# Design review: a minibinder against a bacterial DUF4145 domain-containing protein

The starting design was a 64-residue minibinder whose two helices lay against a largely helical surface of a bacterial DUF4145 domain-containing protein.

Target sequence: MTSKDLKRKFKFYEDKISSLWSKKQRVEALLYMSLLVELFVKEAILTFEKIIEGAAVQHHVNFNPRNLYSREDIENQPLGYLIKILNTYTKDKALIKMLTQFSKTRNKCIHKLLDHEMKDVHKDLKDFNKFYYKLMIKLMQLNVKQMDLVHKSFHHMCDDCFKKMLPRQIKL

Starting design: MKELSKATRAVMAKQRFIFELIDEAAKTKSKKKRKKLIKRIIKELKILIKMAKEVIKLLKEPAK

All structures and binding effects described here were predicted by a model, and none was measured experimentally.

Binder helix 1 rested Thr8 and Met12 on target Phe10 and Phe40. Further along, its Gln15 hydrogen-bonded to target Thr47 and Asn143, while its Arg16 and Asp23 formed salt bridges with target Glu43 and Lys50. Helix 2 ran back the other way, laying mostly aliphatic side chains along the target from Phe162 to Tyr133. Below, residues belong to the binder unless marked as the target's.

## The contact faces of the two helices

The L59F variant ranked far worse than the starting design. Phe59 touched target Tyr133, Met136 and Ile137 just as leucine had, while Leu4 lost contact with target Tyr133. The rigid ring gained no new partner and may have fitted this site less comfortably than leucine.

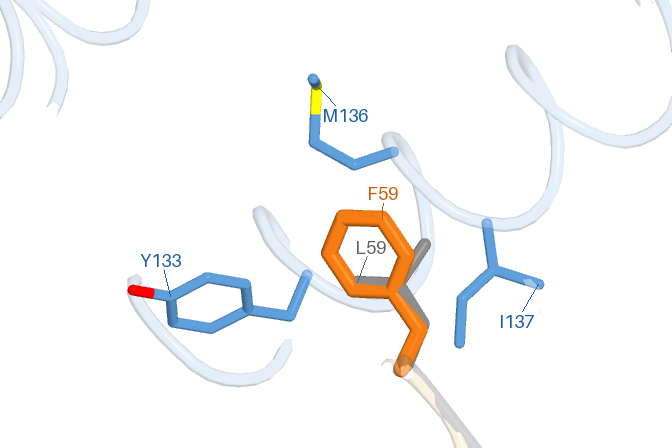
L59F beside target Tyr133, Met136 and Ile137, with the old side chain in gray, the new one in orange and target residues in blue. Throughout, dashed lines are the polar contacts of just the one model drawn; the text goes by what most predictions agree on, which may be fewer bonds.

With A13D, D23E and K60E together, predicted affinity was much lower. Asp13 gained a salt bridge to target Lys7, but Glu23 lost both the bridge to target Lys50 and the contact with target Ile170. Glu60 only grazed target Ile137, and Arg16 lost its hydrogen bond to the backbone of target Met1. These losses plausibly outweighed the new ion pair, though no single edit could be blamed.

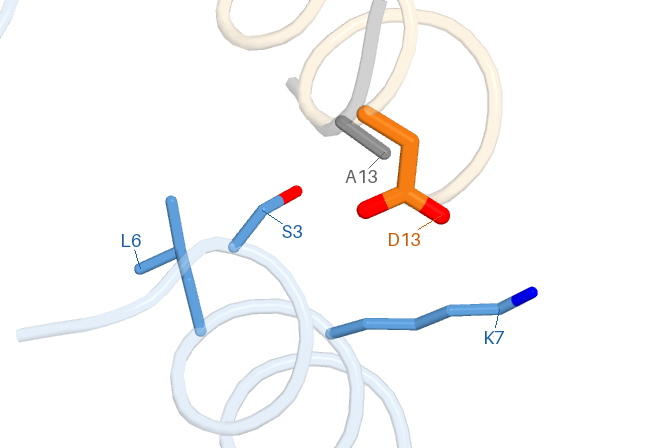
A13D near target Ser3, Leu6 and Lys7.

A variant carrying L4V, L45V and I56V underperformed in silico. Val4 no longer reached target Tyr133, Val45 traded target Val150 for Met147, and Val56 kept target Met140 and Gln141. Ile41 and Leu59 also lost aromatic partners. Shortening three side chains at once probably loosened the hydrophobic packing.

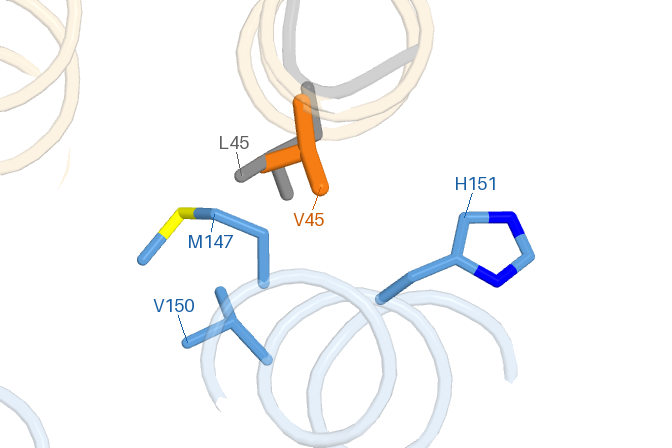
L45V among target Met147, Val150 and His151.

M12W was predicted to diminish binding. Tryptophan retained methionine's contacts with target Phe10, Phe40 and Glu43 and added target Leu6. Its broad double ring may have been too large for the space, despite touching more of the target.

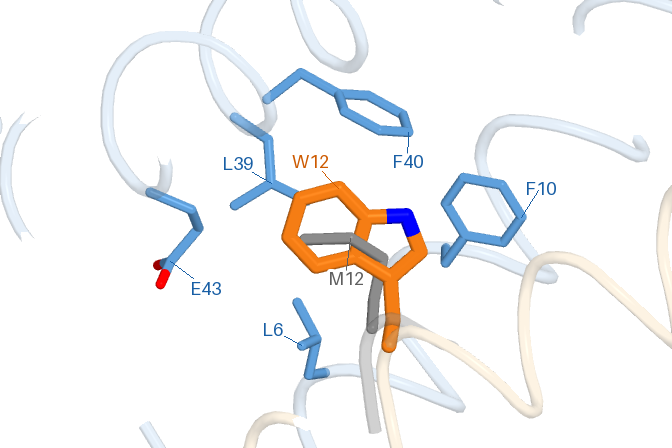
M12W with target Leu6, Phe10, Leu39, Phe40 and Glu43.

The combination of I22E, A52V and I56D was inferior by the score. Glu22 exchanged hydrophobic contacts with target Phe154 and Leu166 for a salt bridge to target Lys50. Positions 52 and 56 both left target Met140, and the binder shifted. Placing carboxylates where isoleucines had covered nonpolar surface was a likely cost, since charged groups give up water reluctantly.

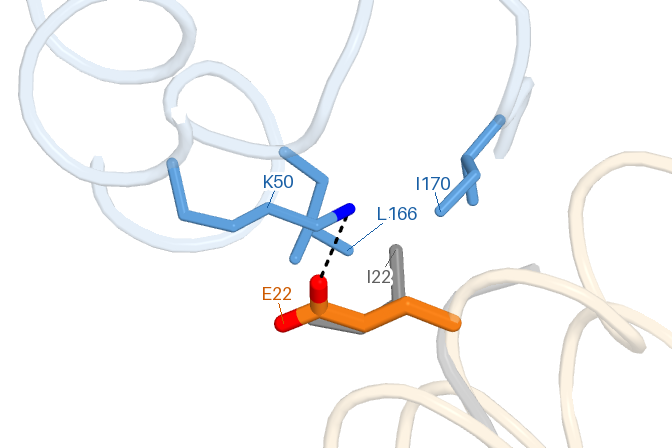
I22E near target Lys50, Leu166 and Ile170, with the old binder overlaid on the new pose.

R9Q ranked worse than the starting design, which remained the best design so far. Glutamine touched the same target residues as arginine, Lys7, Phe10 and Lys11, so the contacts did not explain the drop.

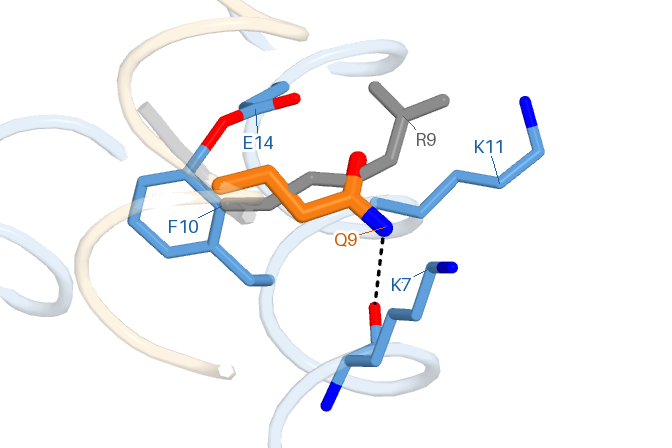
R9Q beside target Lys7, Phe10, Lys11 and Glu14.

K35R left predicted affinity about the same. Lysine had only brushed target Asp159, and arginine found no lasting partner, as suited a conservative swap at the edge of the interface. Like every variant that merely tied, it was not carried forward.

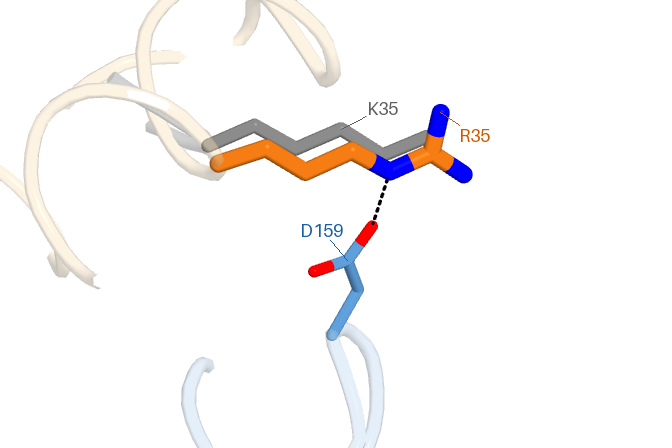
K35R near target Asp159.

On its own, A52V underperformed in silico. Valine kept alanine's contact with target Met140 and also reached target Asn143 and Val144. On the other helix, however, Val11 lost target Met140 and Met12 lost target Glu43. The added bulk may have wedged that part of helix 1 away.

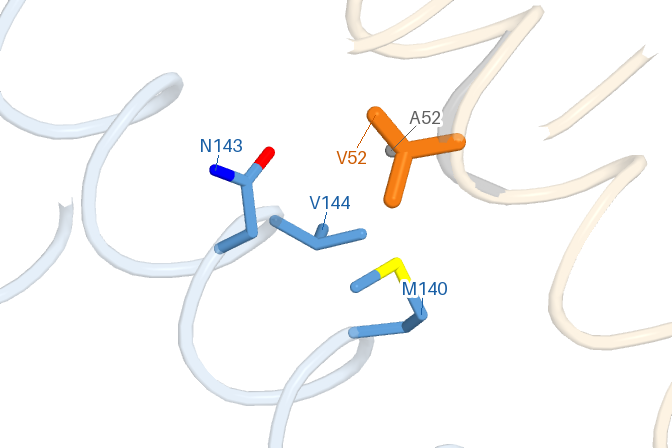
A52V against target Met140, Asn143 and Val144.

Together, I38E, I42L and K60R lowered predicted affinity. Glu38 lost isoleucine's contact with target Phe162, whereas Leu42 kept target Phe154 and added His151, and Arg60 stayed on target Ile137. The charge at a formerly hydrophobic position was the likeliest cause, although it was not tested alone.

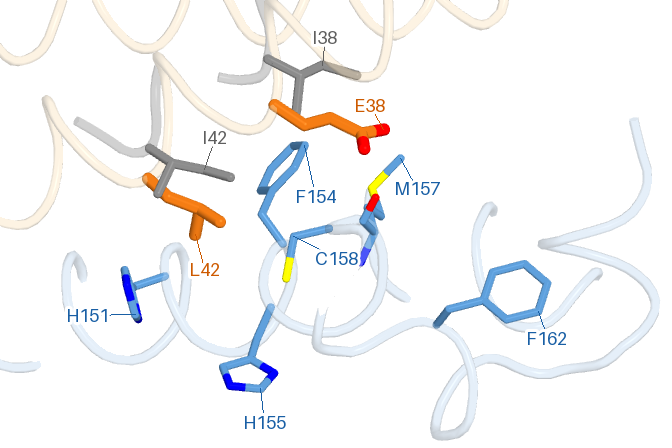
I42L and I38E near target His151, Phe154, His155 and Phe162.

## The polar middle of helix 1 and the end of helix 2

The variant with L4I, Q15E and R16K ranked about level with the best design so far. Ile4 lost target Tyr133. Glu15 kept the hydrogen bond to target Asn143 but not to Thr47, and sat near the like charge of target Glu43. Lys16 still bonded to the backbone of target Met1 and now lay against Met1 and Thr2, but lacked the salt bridge. This polar network appeared able to rearrange at little net cost.

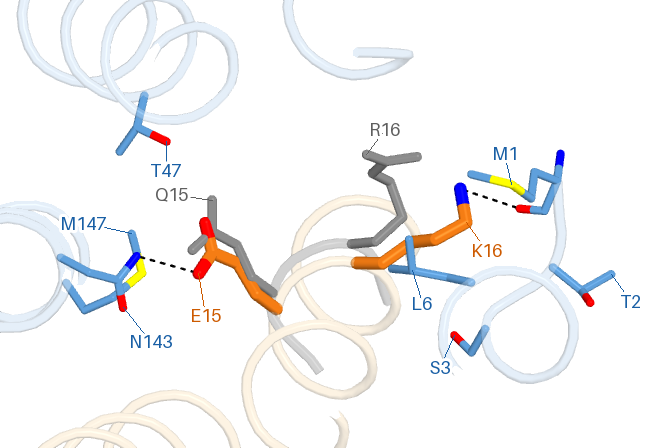
R16K and Q15E with target Met1, Thr2, Leu6, Thr47 and Asn143.

P62L was predicted to boost binding and was carried forward, giving a new best design so far. Proline had made no stable contact, whereas leucine settled against target Tyr133, and the backbone at positions 62 and 64 hydrogen-bonded to target Lys130. A larger hydrophobic side chain and a more helix-friendly backbone may both have helped. The gain came even though Leu4, Arg16 and Ile38 lost contact with target Tyr133, Leu6 and Phe162, respectively.

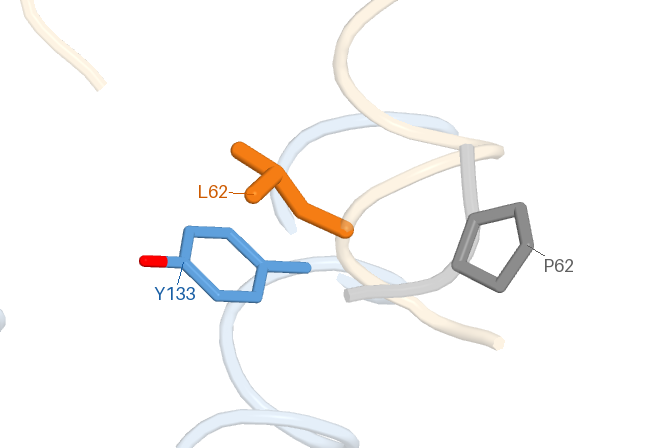
P62L beside target Tyr133, with the old binder overlaid on the new pose.

Adding A13K, L59P and A63L made the design far inferior by the score. Lys13 brought a positive charge close to target Lys7, and Pro59 lost target Met136 and Ile137, although Leu63 picked up the latter. Far along the helix, Ile38, Ile41 and Ile42 all came off target Phe154. Proline may have distorted helix 2, but its effect could not be separated from the other edits.

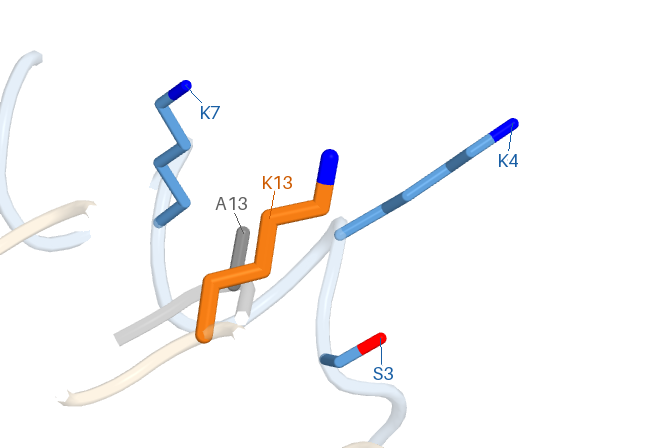
A13K near target Ser3, Lys4 and Lys7.

## The flanks of the interface

I38V, I41V and K53R together performed about the same in silico as the best design so far. Val38 moved from target Phe154 to Phe162, Val41 stayed on target Phe154, and Arg53 kept target Val144. This aromatic patch seemed to accept smaller side chains that remained hydrophobic.

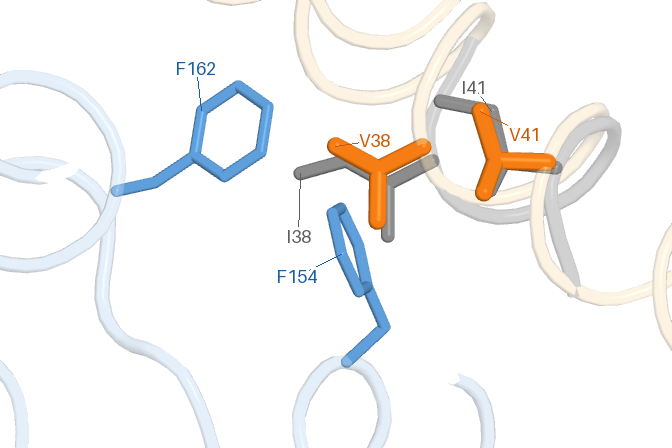
I38V and I41V against target Phe154 and Phe162.

Predicted affinity was essentially unchanged by K60P. Proline touched target Ile137 as lysine had, though the binder shifted: Leu4 and Thr8 gained target Met140, while Gln15 lost its bond to target Asn143 and Ile38 left target Phe154. The gains and losses may have cancelled.

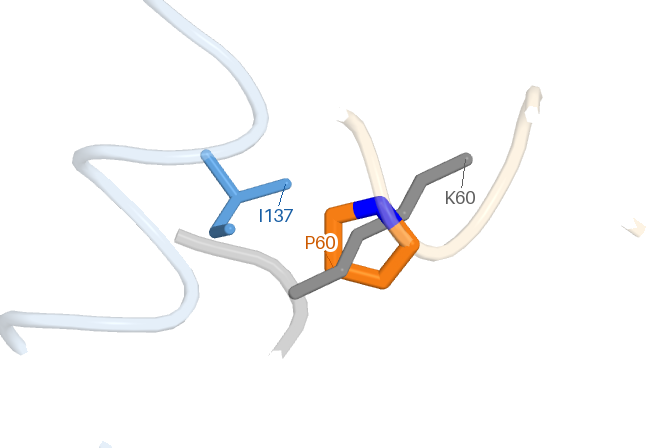
K60P beside target Ile137.

K60V ranked neither better nor worse. Valine also preserved the contact with target Ile137, suggesting that this position did not depend on lysine's charge or length.

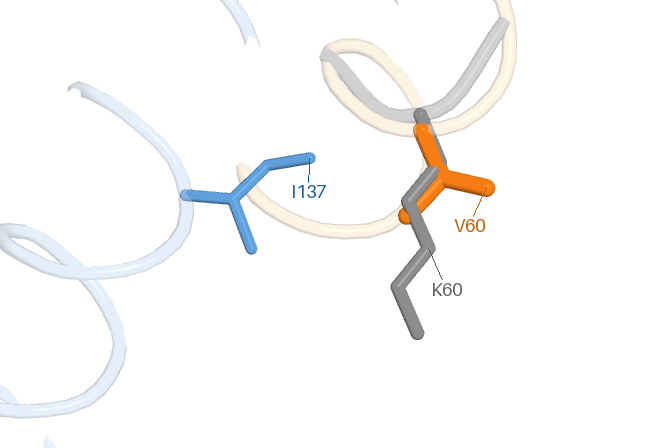
K60V beside target Ile137.

By the score, K27Y was on a par with the best design so far. Lysine had scarcely reached target Pro167, while tyrosine lay against target Ile170. Extra packing near the target's C-terminus apparently added little.

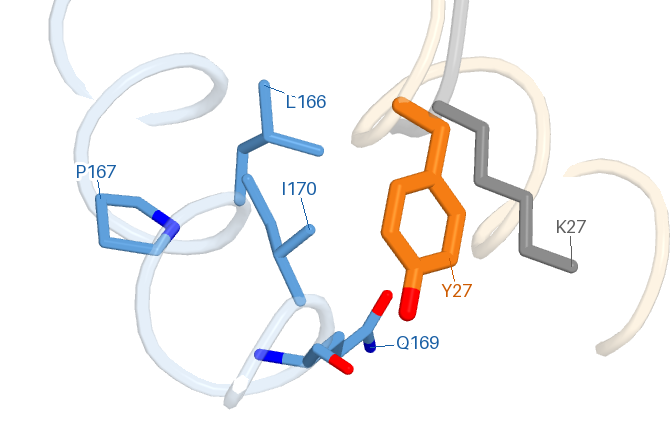
K27Y with target Leu166, Pro167, Gln169 and Ile170.

## Helix 1 along target Phe10, Phe40 and Thr47

A variant combining R9E, V55Q and A63S had no clear effect on predicted binding. Glu9 kept target Lys7 and Lys11 but lost Phe10, Gln55 stayed on target Met140, and Ser63 made firmer contact with target Tyr133. Ser5 also gained a hydrogen bond to target Asp15. An acidic side chain near two lysines might have offset the lost packing, although no salt bridge formed.

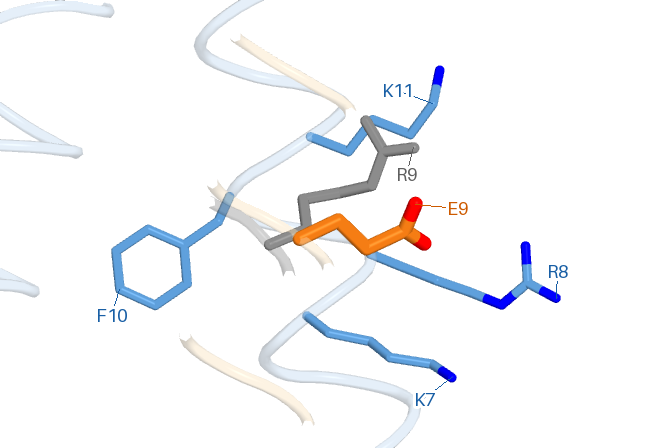
R9E near target Lys7, Arg8, Phe10 and Lys11.

The M1N, R9F and M12F variant outperformed the best design so far in silico, and all three edits were kept. Asn1 made a backbone hydrogen bond to target Ser18, where methionine had simply packed. Phe9 traded target Lys11 for Leu6 while holding Lys7 and Phe10. Phe12 kept target Phe10, Phe40 and Glu43 and reached Met140 in place of Leu6. The two rings plausibly complemented the target's aromatic patch without tryptophan's bulk, but the credit belonged to the three edits jointly.

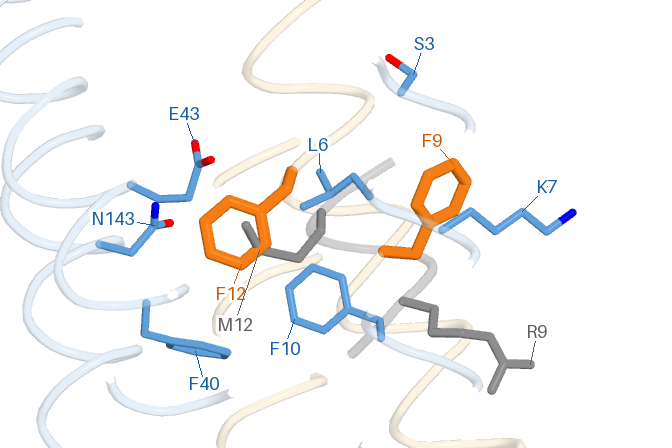
M12F and R9F among target Leu6, Lys7, Phe10, Phe40 and Glu43.

With F19I, predicted affinity was lower, and the edit was dropped. Phenylalanine had lain across target Thr47 and Lys50, whereas isoleucine only skimmed the lysine. The shorter, branched side chain probably lacked the ring's reach and flat face.

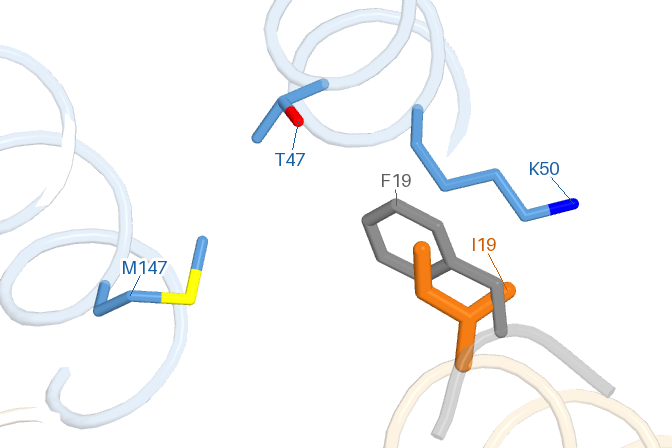
F19I near target Thr47, Lys50 and Met147.

## The interface as a whole

The best design overall carried M1N, R9F, M12F and P62L, and it ranked better than the start, with a confidently predicted interface.

Final design: NKELSKATFAVFAKQRFIFELIDEAAKTKSKKKRKKLIKRIIKELKILIKMAKEVIKLLKELAK

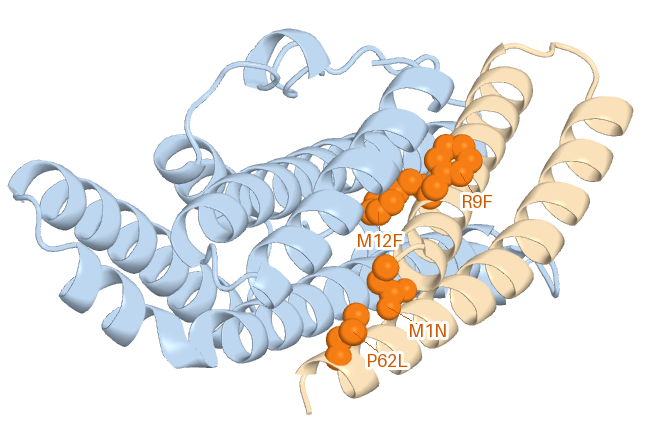
The final complex, with the target in pale blue, the binder in pale orange and the side chains changed by M1N, R9F, M12F and P62L as orange spheres.

The predictions favored well-fitted hydrophobic side chains along both helices. On helix 1, that meant Phe9 and Phe12, introduced together with Asn1, at the patch around target Phe10 and Phe40, plus Phe19 over target Thr47 and Lys50. On helix 2, it meant a small Ala52 at target Met140, and Leu59 and Leu62 around target Tyr133. Combined edits gave less direct support for keeping positions 22, 38, 45 and 56 aliphatic and Asp23 paired with target Lys50. Positions 27, 35 and 60 tolerated the single edits tried there.

The predictions disfavored excess bulk, as with Trp12, Val52 and Phe59, and the shorter reach of Ile19. Variants that put acids at hydrophobic contacts or proline at position 59 also ranked worse, and a new salt bridge did not rescue those that gave up existing packing.